# Side-chain requirements for a minibinder against XerC

The target was the tyrosine recombinase XerC from Actinomycetota, in a sequence that may represent only part of the protein. Its site posed a mixed chemical problem: a helical surface bearing small nonpolar side chains, flanked by aspartates and an arginine, with a glycine-rich tail nearby. A binder had to cover the shallow centre while accommodating charges of both signs.

Target sequence: MAEVVHVATGNSGSAPRSDVTVEAFLGWLQVERGRASATVEAYRRDLTAHLAWLDDAGLRTDGEVSPAVSRTDLERWVRGLIDEGRARSSVARAVAAVRGWYRYRAEELGVADPAVDLDGVGIADTVPKALSVEVVGGLLDGIDGDDPPSLRDRALLELLYGAGVRVSEATGLSLGDVDLDGALVRVMGKGSKERILPVGRSVLATMACYFDGGRGPLAERARRPSRDDADAVFLNQRGGRLSRQGAWLILQRRAASAGLDVRTMSPHVLRHSYATHLVDGGADLRTVQELLGHARLTTTQRYTRVAMDRLVATYRSAHPRAAHVGAKRTRAGAGKAGGLQSHQGGAP

Starting 89-residue minibinder: MRVRALRLTFRGETFELSPDNAVYEGPNPYRRVFVFELEFRDGRRVNVVVRIKKDELSVITSEGIVRIPLDDPRINRARLGDVVVEVLR

Folding the sequences together gives this model.
């Protein structure tokens, strides 16, 4: 059914009612953890706003937070902040404040912590349920046209799932960020923080096909491309850099063609599926968090060769699209029947 | 057009590329794509991609794309800078 309509109730124009555990938490932060006064006051504002949201959602009565507050409720709260157009840094700070407060409450009162693993960035990019490996495979493998938009769409969606990148990171990708030699991509996150990610052989193959037959023809459609357009990996139908909205529409159109419910399909569903499938494939949680960029790795935090080799090995052993695990073929001169042959075009 | 293998000269070394030594083959039998992992004498490992279409073969490398038409059996070699590809029929 459609979204639940929440109507603001209660005392508009009045300060939200306080909560004794909020002030206890903030005092604890300031005194026992040594947080700066500016940080404590920013958290106070965020927690005050969160209490007001709980009131409006019917999750707080007579100043008391309902014990029924769930992870789903808090994910809805985060979605609301994003839909209001709040800057991502502001959302991240609010989530940090709320996580700290619920954890403090859980430790002090012995109640459940509904905010365990709540991540404003992750929640914004994840849905409650990952797609199965088979569903993702059907979506991706079903994009098999040879026209420039089909080659782009396949490469884009393969990258979103195969490297777990945010849609803004994918659309922001520049040609110099793709390392075909090493099967790596460099993505630029918020605040000019970058990370280097392995990509599987299916991602590499589809990117190469896009470079071979897709990007050039799209780029030629631009009359006066900017330098940014000329550097962009993914291009729209007019030869400019593909927008986040354009990538959303591409995913929805391809999902519909694959018979999937577009109401539940988004780039963050692919990213969530990536994370889930890595864990299911044996990747430890810390490694998955590094691949997703949750561990705040930067260019100035040098990856050792050993650390990068470990990330690559973990990805290759755990990701469904990482291609043939462990099978480095020795170059033997023996040819097998079949060879590298072209086929006549078949009817779809 | 029958292509048994390719001979690729890349960064001063020569490699034979055939389906038997690919590390990945894409699922579409009509537009075949292969990924090869080249191991140089110094131990470096480098990926290249071969795409085979009805009338054209492409070798996609970090240094550029070498294309060979497949509708003329007399054409069996192409070059882009120092990247050389020879079709072995």
């Amino acid at each position: 059914m459609a979204e639940v309509v929440h109507v603001a109730t209660g005392n508009s124009g009045s300060a939200p009612r306080s909560d004794v555990t909020v002030e206890a938490f903030l005092g604890w932060l300031q005194v026992e953890r040594g947080r700066a006064s500016a940080t404590v006051e920013a958290y106070r504002r965020d927690l005050t706003a969160h209490l007001a949201w709980l009131d409006d959602a019917g999750l707080r009565t007579d100043g008391e937070v309902s014990p029924a507050v769930s992870r789903t409720d808090l994910e809805r709260w985060v979605r609301g902040l994003i839909d209001e157009g709040r800057a991502r840094s502001s959302v991240a700070r609010a989530v940090a404040a709320v996580r700290g407060w619920y954890r403090y409450r859980a430790e002090e009162l012995g109640v459940a912590d509904p905010a365990v693993d709540l991540d404003g960035v992750g929640i914004a990019d994840t849905v409650p349920k990952a797609l199965s490996v088979e569903v993702v495979g059907g979506l991706l493998d079903g994009i098999d046209g040879d026209d420039p938009p089909s080659l782009r769409d396949r490469a884009l969606l393969e990258l979103l799932y195969g490297a777990g990148v945010r849609v803004s990171e994918a659309t922001g990708l520049s040609l110099g960020d793709v390392d075909l030699d090493g099967a790596l991509v460099r993505v630029m996150g918020k605040g000019s923080k970058e990370r280097i990610l392995p990509v599987g052989r299916s991602v590499l193959a589809t990117m190469a096909c896009y470079f071979d037959g897709g990007r050039g023809p799209l780029a030629e459609r631009a009359r006066r491309p900017s330098r940014d357009d000329a550097d962009a990996v993914f291009l729209n139908q007019r030869g400019g850099r593909l927008s986040r909205q354009g990538a959303w529409l591409i995913l929805q159109r391809r999902a519909a063609s694959a018979g999937l419910d577009v109401r539940t399909m988004s780039p963050h569903v692919l990213r969530h599926s990536y994370a889930t499938h890595l864990v299911d494939g044996g990747a430890d949680l810390r490694t998955v968090q590094e691949l997703l960029g949750h561990a705040r790795l930067t260019t100035t935090q040098r990856y050792t060769r050993v650390a990068m080799d470990r990330l690559v090995a973990t990805y290759r052993s755990a990701h469904p699209r990482a291609a043939h695990v462990g099978a480095k073929r020795t170059r033997a001169g023996a040819g097998k029947a079949g060879g590298l042959q072209s086929h006549q075009g078949g009817a779809p | 057009m029958r292509v048994r293998a390719l001979r690729l000269t890349f960064r001063g070394e020569t490699f034979e590329l055939s389906p038997d030594n690919a590390v990945y083959e894409g699922p579409n039998p009509y537009r075949r794509v292969f990924v090869f992992e080249l191991e140089f004498r110094d131990g470096r490992r480098v990926n290249v991609v071969v795409r085979i279409k009805k009338d054209e073969l492409s070798v996609i490398t970090s240094e550029g794309i070498v294309r060979i038409p497949l509708d003329d059996p007399r054409i069996n070699r192409a070059r882009l800078g120092d990247v050389v590809v020879e079709v072995l029929r």

All structures and outcomes described here were model predictions, and none was tested experimentally. Each design was made from, and compared with, the best one so far, called the incumbent. Mutations were always in the binder.

## The helix face at Ala205 and Ala208

Valine in place of Ile60 was expected to weaken binding greatly. Ile60, on strand 6, had packed against the target's Ala208 and Asp212, and the variant could not be placed reliably on the target. Valine is one carbon shorter, which may have loosened the packing in this particular setting. The starting design remained the incumbent.

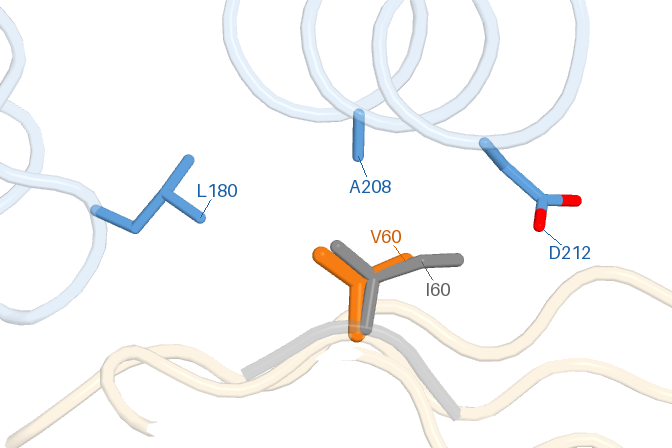
Valine in place of Ile60, overlaid on the earlier pose near target Leu180, Ala208 and Asp212, with the old side chain gray, the new one orange and target residues blue. The close-ups each come from a single predicted structure, whose polar contacts are dashed; a bond that most other predictions lack is treated as absent in the text.

With alanine in place of Val35, binding was likely to be much poorer. Val35, on strand 4, had rested against the target's Arg201 and Ala205, and no dependable binding mode was found without it. A lone methyl group probably could not fill the space opposite a residue as small as Ala205. The mutation was dropped.

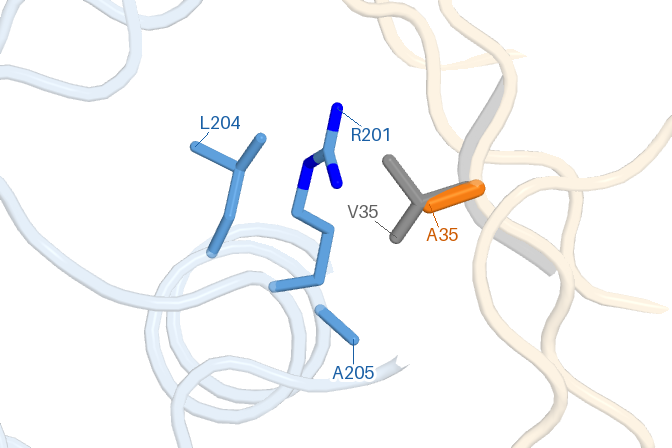
Alanine in place of Val35, overlaid on the earlier pose near target Arg201, Leu204 and Ala205.

## The rim and the acidic patch

For phenylalanine in place of Glu16, aspartate in place of Asn21 and serine in place of Lys54, the predicted binding call was a large loss. Glu16 on strand 2 and Lys54 in a loop had made no lasting contact, and Asn21, also in a loop, had only grazed the target's Arg329. These sparse contacts did not explain why the complex became uncertain, and none of the mutations was kept.

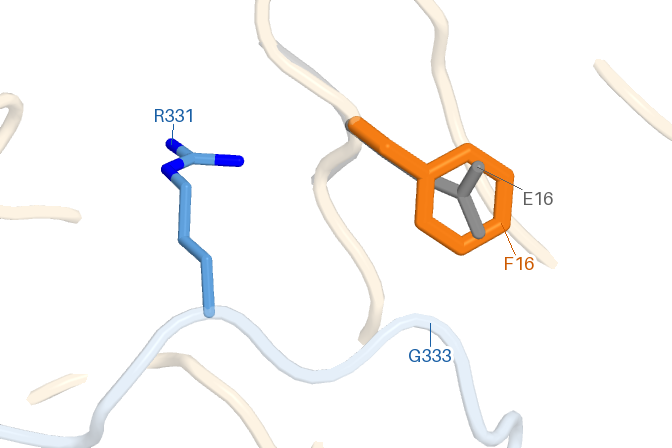
Phenylalanine in place of Glu16, overlaid on the earlier pose near target Arg331 and Gly333.

Leucine in place of Glu39 was annotated as strongly affinity-reducing in the model. Glu39, on strand 4, had lacked a stable partner, whereas leucine packed against Gly339 of the target's tail and formed a backbone hydrogen bond with Leu340. However, the binder shifted, and its Arg51 stopped packing against the target's Asp212. The new tail contacts apparently did not make up for that displacement, and the incumbent stood.

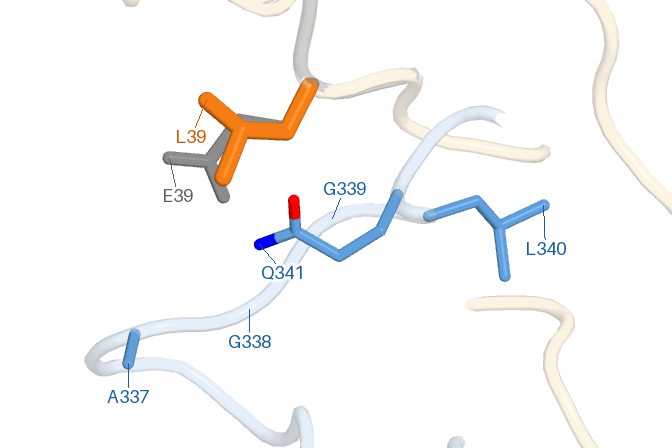
Leucine in place of Glu39, with the old binder overlaid on the new pose, beside the target's Ala337 to Gln341.

With isoleucine in place of Arg51, the target was predicted to find the binder a far looser partner. From strand 5, Arg51 had formed salt bridges with the target's Asp146 and Asp212 and had packed against Cys209 and Asp212. The variant had no well-defined position on the target. Isoleucine offers neither the reach nor the charge to link these carboxylates, which probably accounted for the loss. Arg51 was retained.

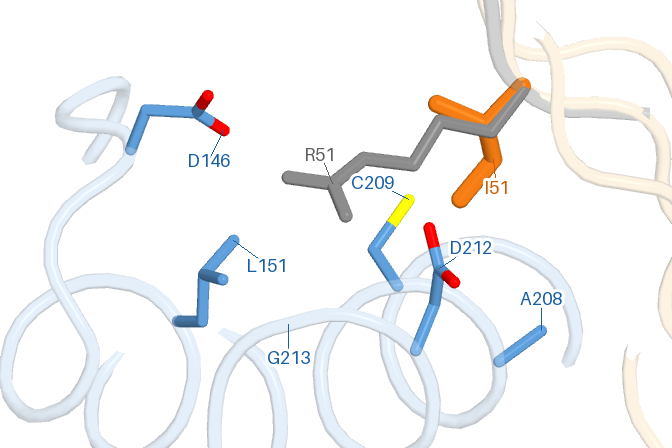
Isoleucine in place of Arg51, overlaid on the earlier pose near target Asp146, Cys209 and Asp212.

Aspartate in place of Asn21, glycine in place of Arg45 and lysine in place of Leu70 were together expected to weaken binding severely. Asn21 had brushed the target's Arg329, Arg45 on strand 5 had brushed Asp181, and the loop residue Leu70 had no regular contact. No convincing complex emerged, and the set was discarded. Glycine can destabilize a strand, and Asp21 had now appeared in two unfavorable combinations, but neither effect was isolated.

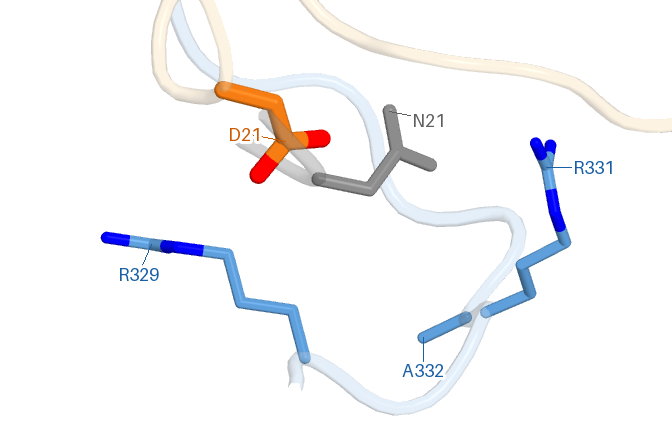
Aspartate in place of Asn21, overlaid on the earlier pose near target Arg329, Arg331 and Ala332.

## Position 60 and the Asp146 side

With tryptophan in place of Val3, leucine in place of Ala5 and phenylalanine in place of Ile60, binding was likely to be far poorer. Positions 3 and 5 stayed clear of the target. Phe60 kept the contact with the target's Ala208 and reached Leu180 and Phe211, but gave up Asp212. The binder moved, and Arg51 again lost its packing against Asp212. The ring may have been too bulky, although the other mutations could have contributed. The incumbent was unchanged.

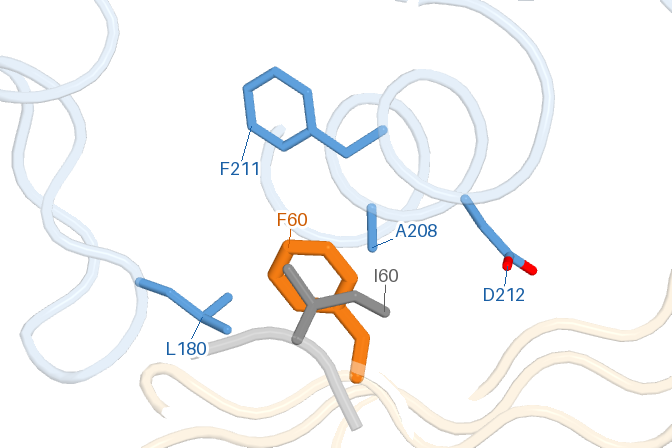
Phenylalanine in place of Ile60, with target Leu180, Ala208, Phe211 and Asp212.

For arginine in place of Lys53, the predicted binding call was a gain. Both side chains, on strand 5, made only glancing contact with the target's Asp146. Elsewhere, the binder's Glu56 no longer sat close to the like charge of Asp212. Relief of that repulsion may have helped, and arginine's broad cationic group suits an acidic neighborhood. This design became the incumbent.

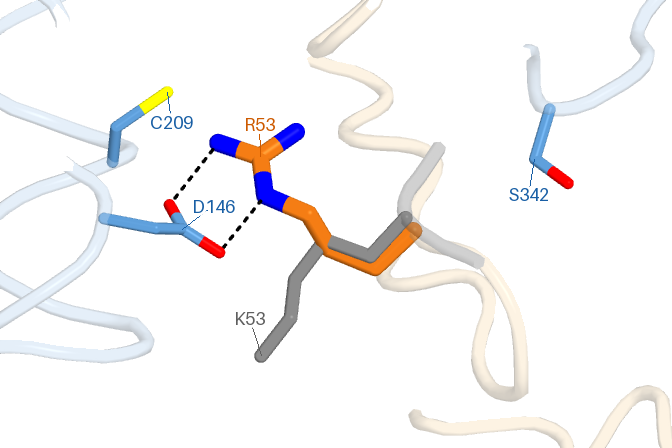
Arginine in place of Lys53, with target Asp146, Cys209 and Ser342.

Histidine in place of Tyr30 was annotated as affinity-enhancing in the model. Neither residue at this loop position held a consistent contact with the target. The binder did shift, and its Tyr24 picked up packing against the target's His324, a contact also seen in the starting design. Any benefit therefore appeared indirect. His30 joined Arg53 in the new incumbent.

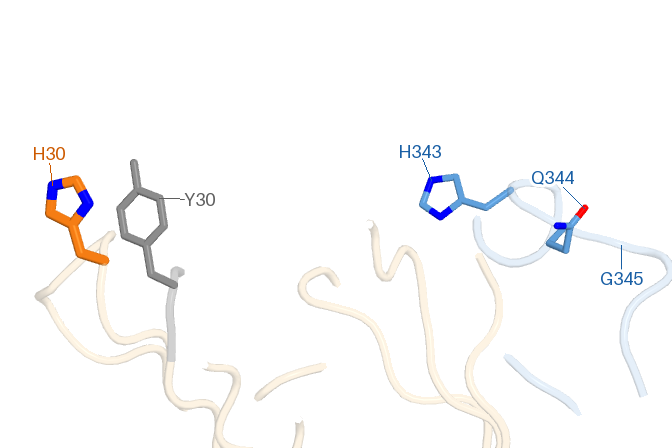
Histidine in place of Tyr30, with target His343, Gln344 and Gly345.

## Asp181, Asp212 and the tail

With arginine in place of Ser62, the target was predicted to find the binder a much looser partner. Ser62, in a loop, had hydrogen-bonded to the target's Asp181, and the variant's placement was unreliable. Although arginine complements aspartate in charge, it was probably too large for a position where a short hydroxyl side chain already reached the partner. Ser62 stayed.

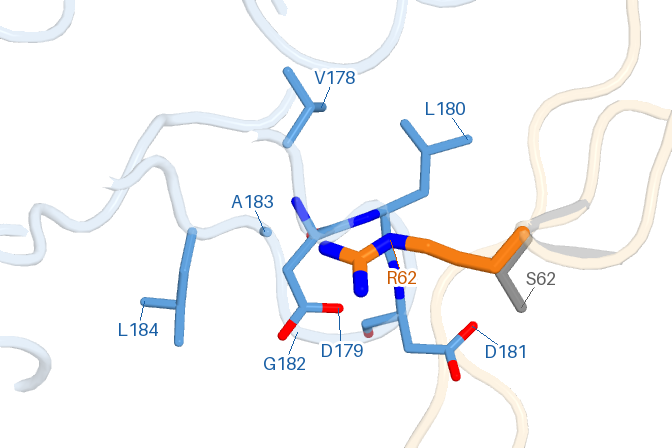
Arginine in place of Ser62, overlaid on the earlier pose beside the target's Val178 to Leu184, including Asp181.

Arginine in place of Ser58 was expected to weaken binding. On strand 6, the serine's hydrogen bond to the target's Asp212 gave way to packing and a salt bridge, and the binder's Phe15 gained contact with Leu340 in the tail. However, the binder's Arg67 lost its hydrogen bond to the Asp212 backbone. Another arginine may have crowded an aspartate already served by Arg51 and Arg67. The mutation was not adopted.

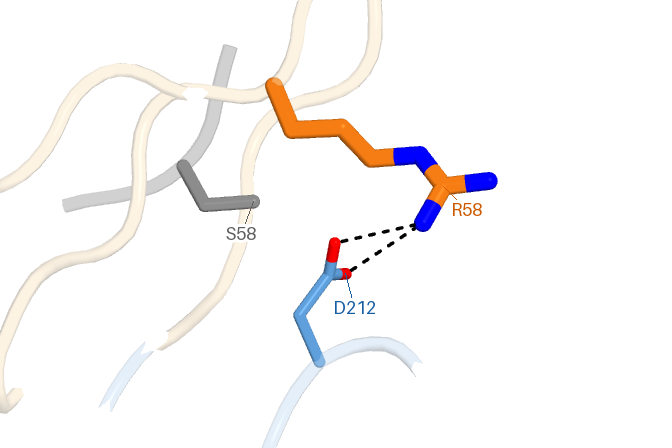
Arginine in place of Ser58, with target Asp212.

With arginine in place of Glu16, binding was likely to be comparable. In the incumbent, Glu16 only skimmed the target's Leu340, and arginine did the same. The charge reversal presumably mattered little because neither side chain had a charged partner. The incumbent kept Glu16.

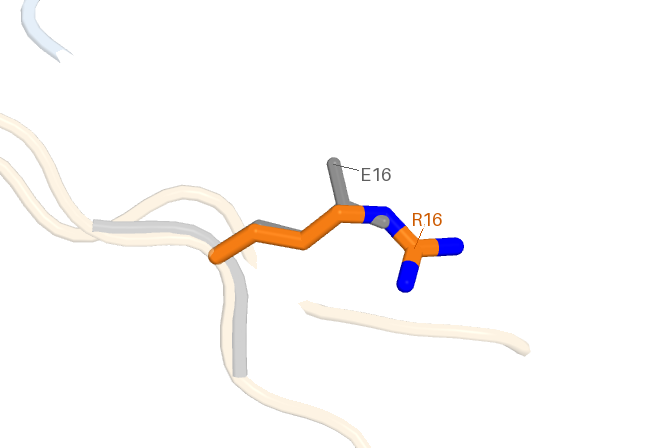
Arginine in place of Glu16, with the old binder overlaid on the new pose and no target residue near enough to be drawn.

## The Arg201 edge

For isoleucine in place of Leu17, aspartate in place of Glu37 and valine in place of Ile65, the predicted binding call was a large loss. Leu17 had not engaged the target, Glu37 on strand 4 had formed a salt bridge with its Arg201, and Ile65 on strand 7 had packed against its Asp212. The variant yielded no trustworthy complex. Shortening both contacting side chains may have left their partners out of reach, but the mutations were not separated. All were set aside.

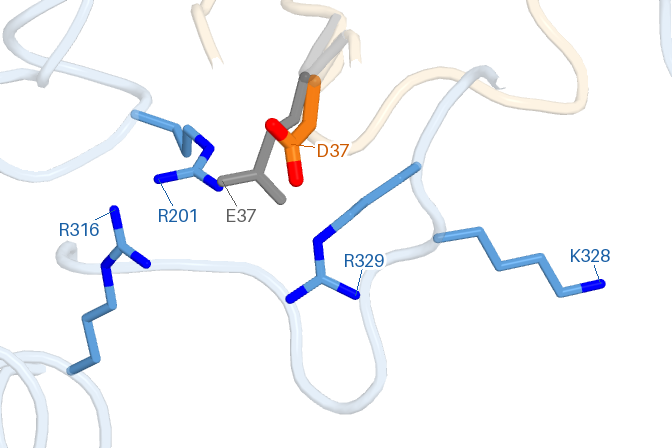
Aspartate in place of Glu37, overlaid on the earlier pose near target Arg201, Arg316, Lys328 and Arg329.

Alanine in place of Arg4, threonine in place of Tyr24 and glutamate in place of Ile65 were jointly annotated as strongly affinity-reducing in the model. Arg4 had no persistent contact, while Tyr24, on strand 3, had covered the target's Arg201, Ser202, Ala205 and His324. The variant could not be positioned with confidence. Glu65 would have put a negative charge beside the target's Asp212, a plausible but unproven cause. The incumbent again stood.

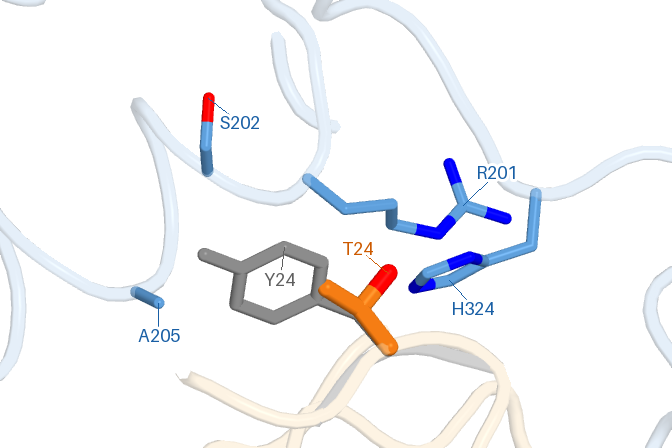
Threonine in place of Tyr24, overlaid on the earlier pose near target Arg201, Ser202, Ala205 and His324.

With alanine in place of Tyr24, valine in place of Ile60 and tyrosine in place of Glu86, the target was predicted to find the binder a tighter partner. Ala24 kept only the contact with the target's Arg201, Val60 kept only Ala208, and position 86 remained outside the interface. The binder shifted, its Val23 formed a backbone hydrogen bond to Arg201, and its Phe15 and Arg45 packed against Leu340 and Gly338 of the tail.

Smaller side chains may have allowed the binder to settle differently, though no single mutation could be credited. Val60, highly unfavorable alone in the starting design, was tolerated here, so its effect evidently depended on context. All three mutations were kept.

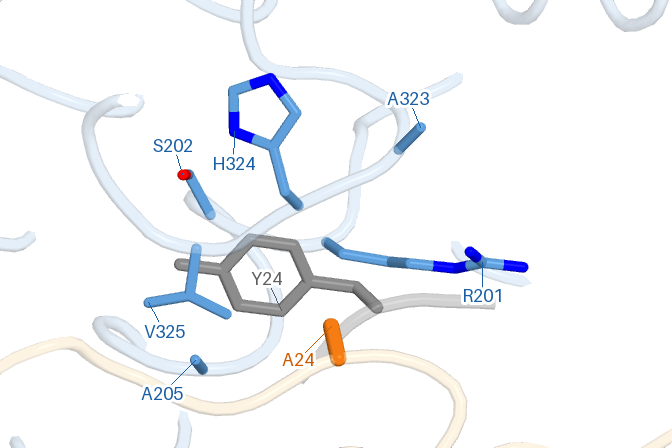
Alanine in place of Tyr24, with target Arg201, Ser202, Ala205 and His324.

## The resulting complex

That design was the best overall, carrying Ala24, His30, Arg53, Val60 and Tyr86. It was predicted to bind far better than the starting design, and its interface was modelled with confidence.

Its sequence: MRVRALRLTFRGETFELSPDNAVAEGPNPHRRVFVFELEFRDGRRVNVVVRIRKDELSVVTSEGIVRIPLDDPRINRARLGDVVVYVLR

The binder's Arg53 now formed a salt bridge with the target's Asp212, although Glu56 was again close to that aspartate. The binder's Glu37 paired with the target's Arg316 rather than Arg201. Strands 2 and 4 made backbone hydrogen bonds to His343 and Leu340 in the target's tail.

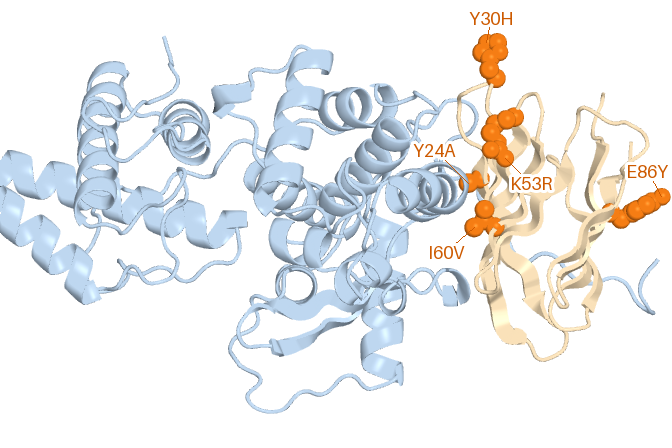
The whole final complex, with the target pale blue, the binder pale orange and side chains that differ from the start as orange spheres.

## What the target wants from a binder

The predictions favored compact hydrophobic side chains over the target's helix from Arg201 to Cys209, supplied by binder valines 33, 35 and 49. Position 60 took isoleucine or valine, depending on its surroundings, and position 24 did not require an aromatic ring.

Opposite the target's Asp146 and Asp212, the models favored arginine at 51 and 53, alongside the existing Arg31, Arg67 and nonpolar Ile65. Serine was preferred to arginine at 58 and 62, close to Asp212 and Asp181. The binder's Arg11 and Asn47, never varied, also held Asp181, while Phe15, Glu37 and Glu39 engaged the tail.

The predictions argued against trimming Val35, removing the charge at 51, or crowding the serine positions simply to match a charge. With less certainty, they also disfavored an aromatic ring at 60 and an acid at 65. New contacts did not bring a predicted gain when they came at the expense of the existing arginine contacts with Asp212.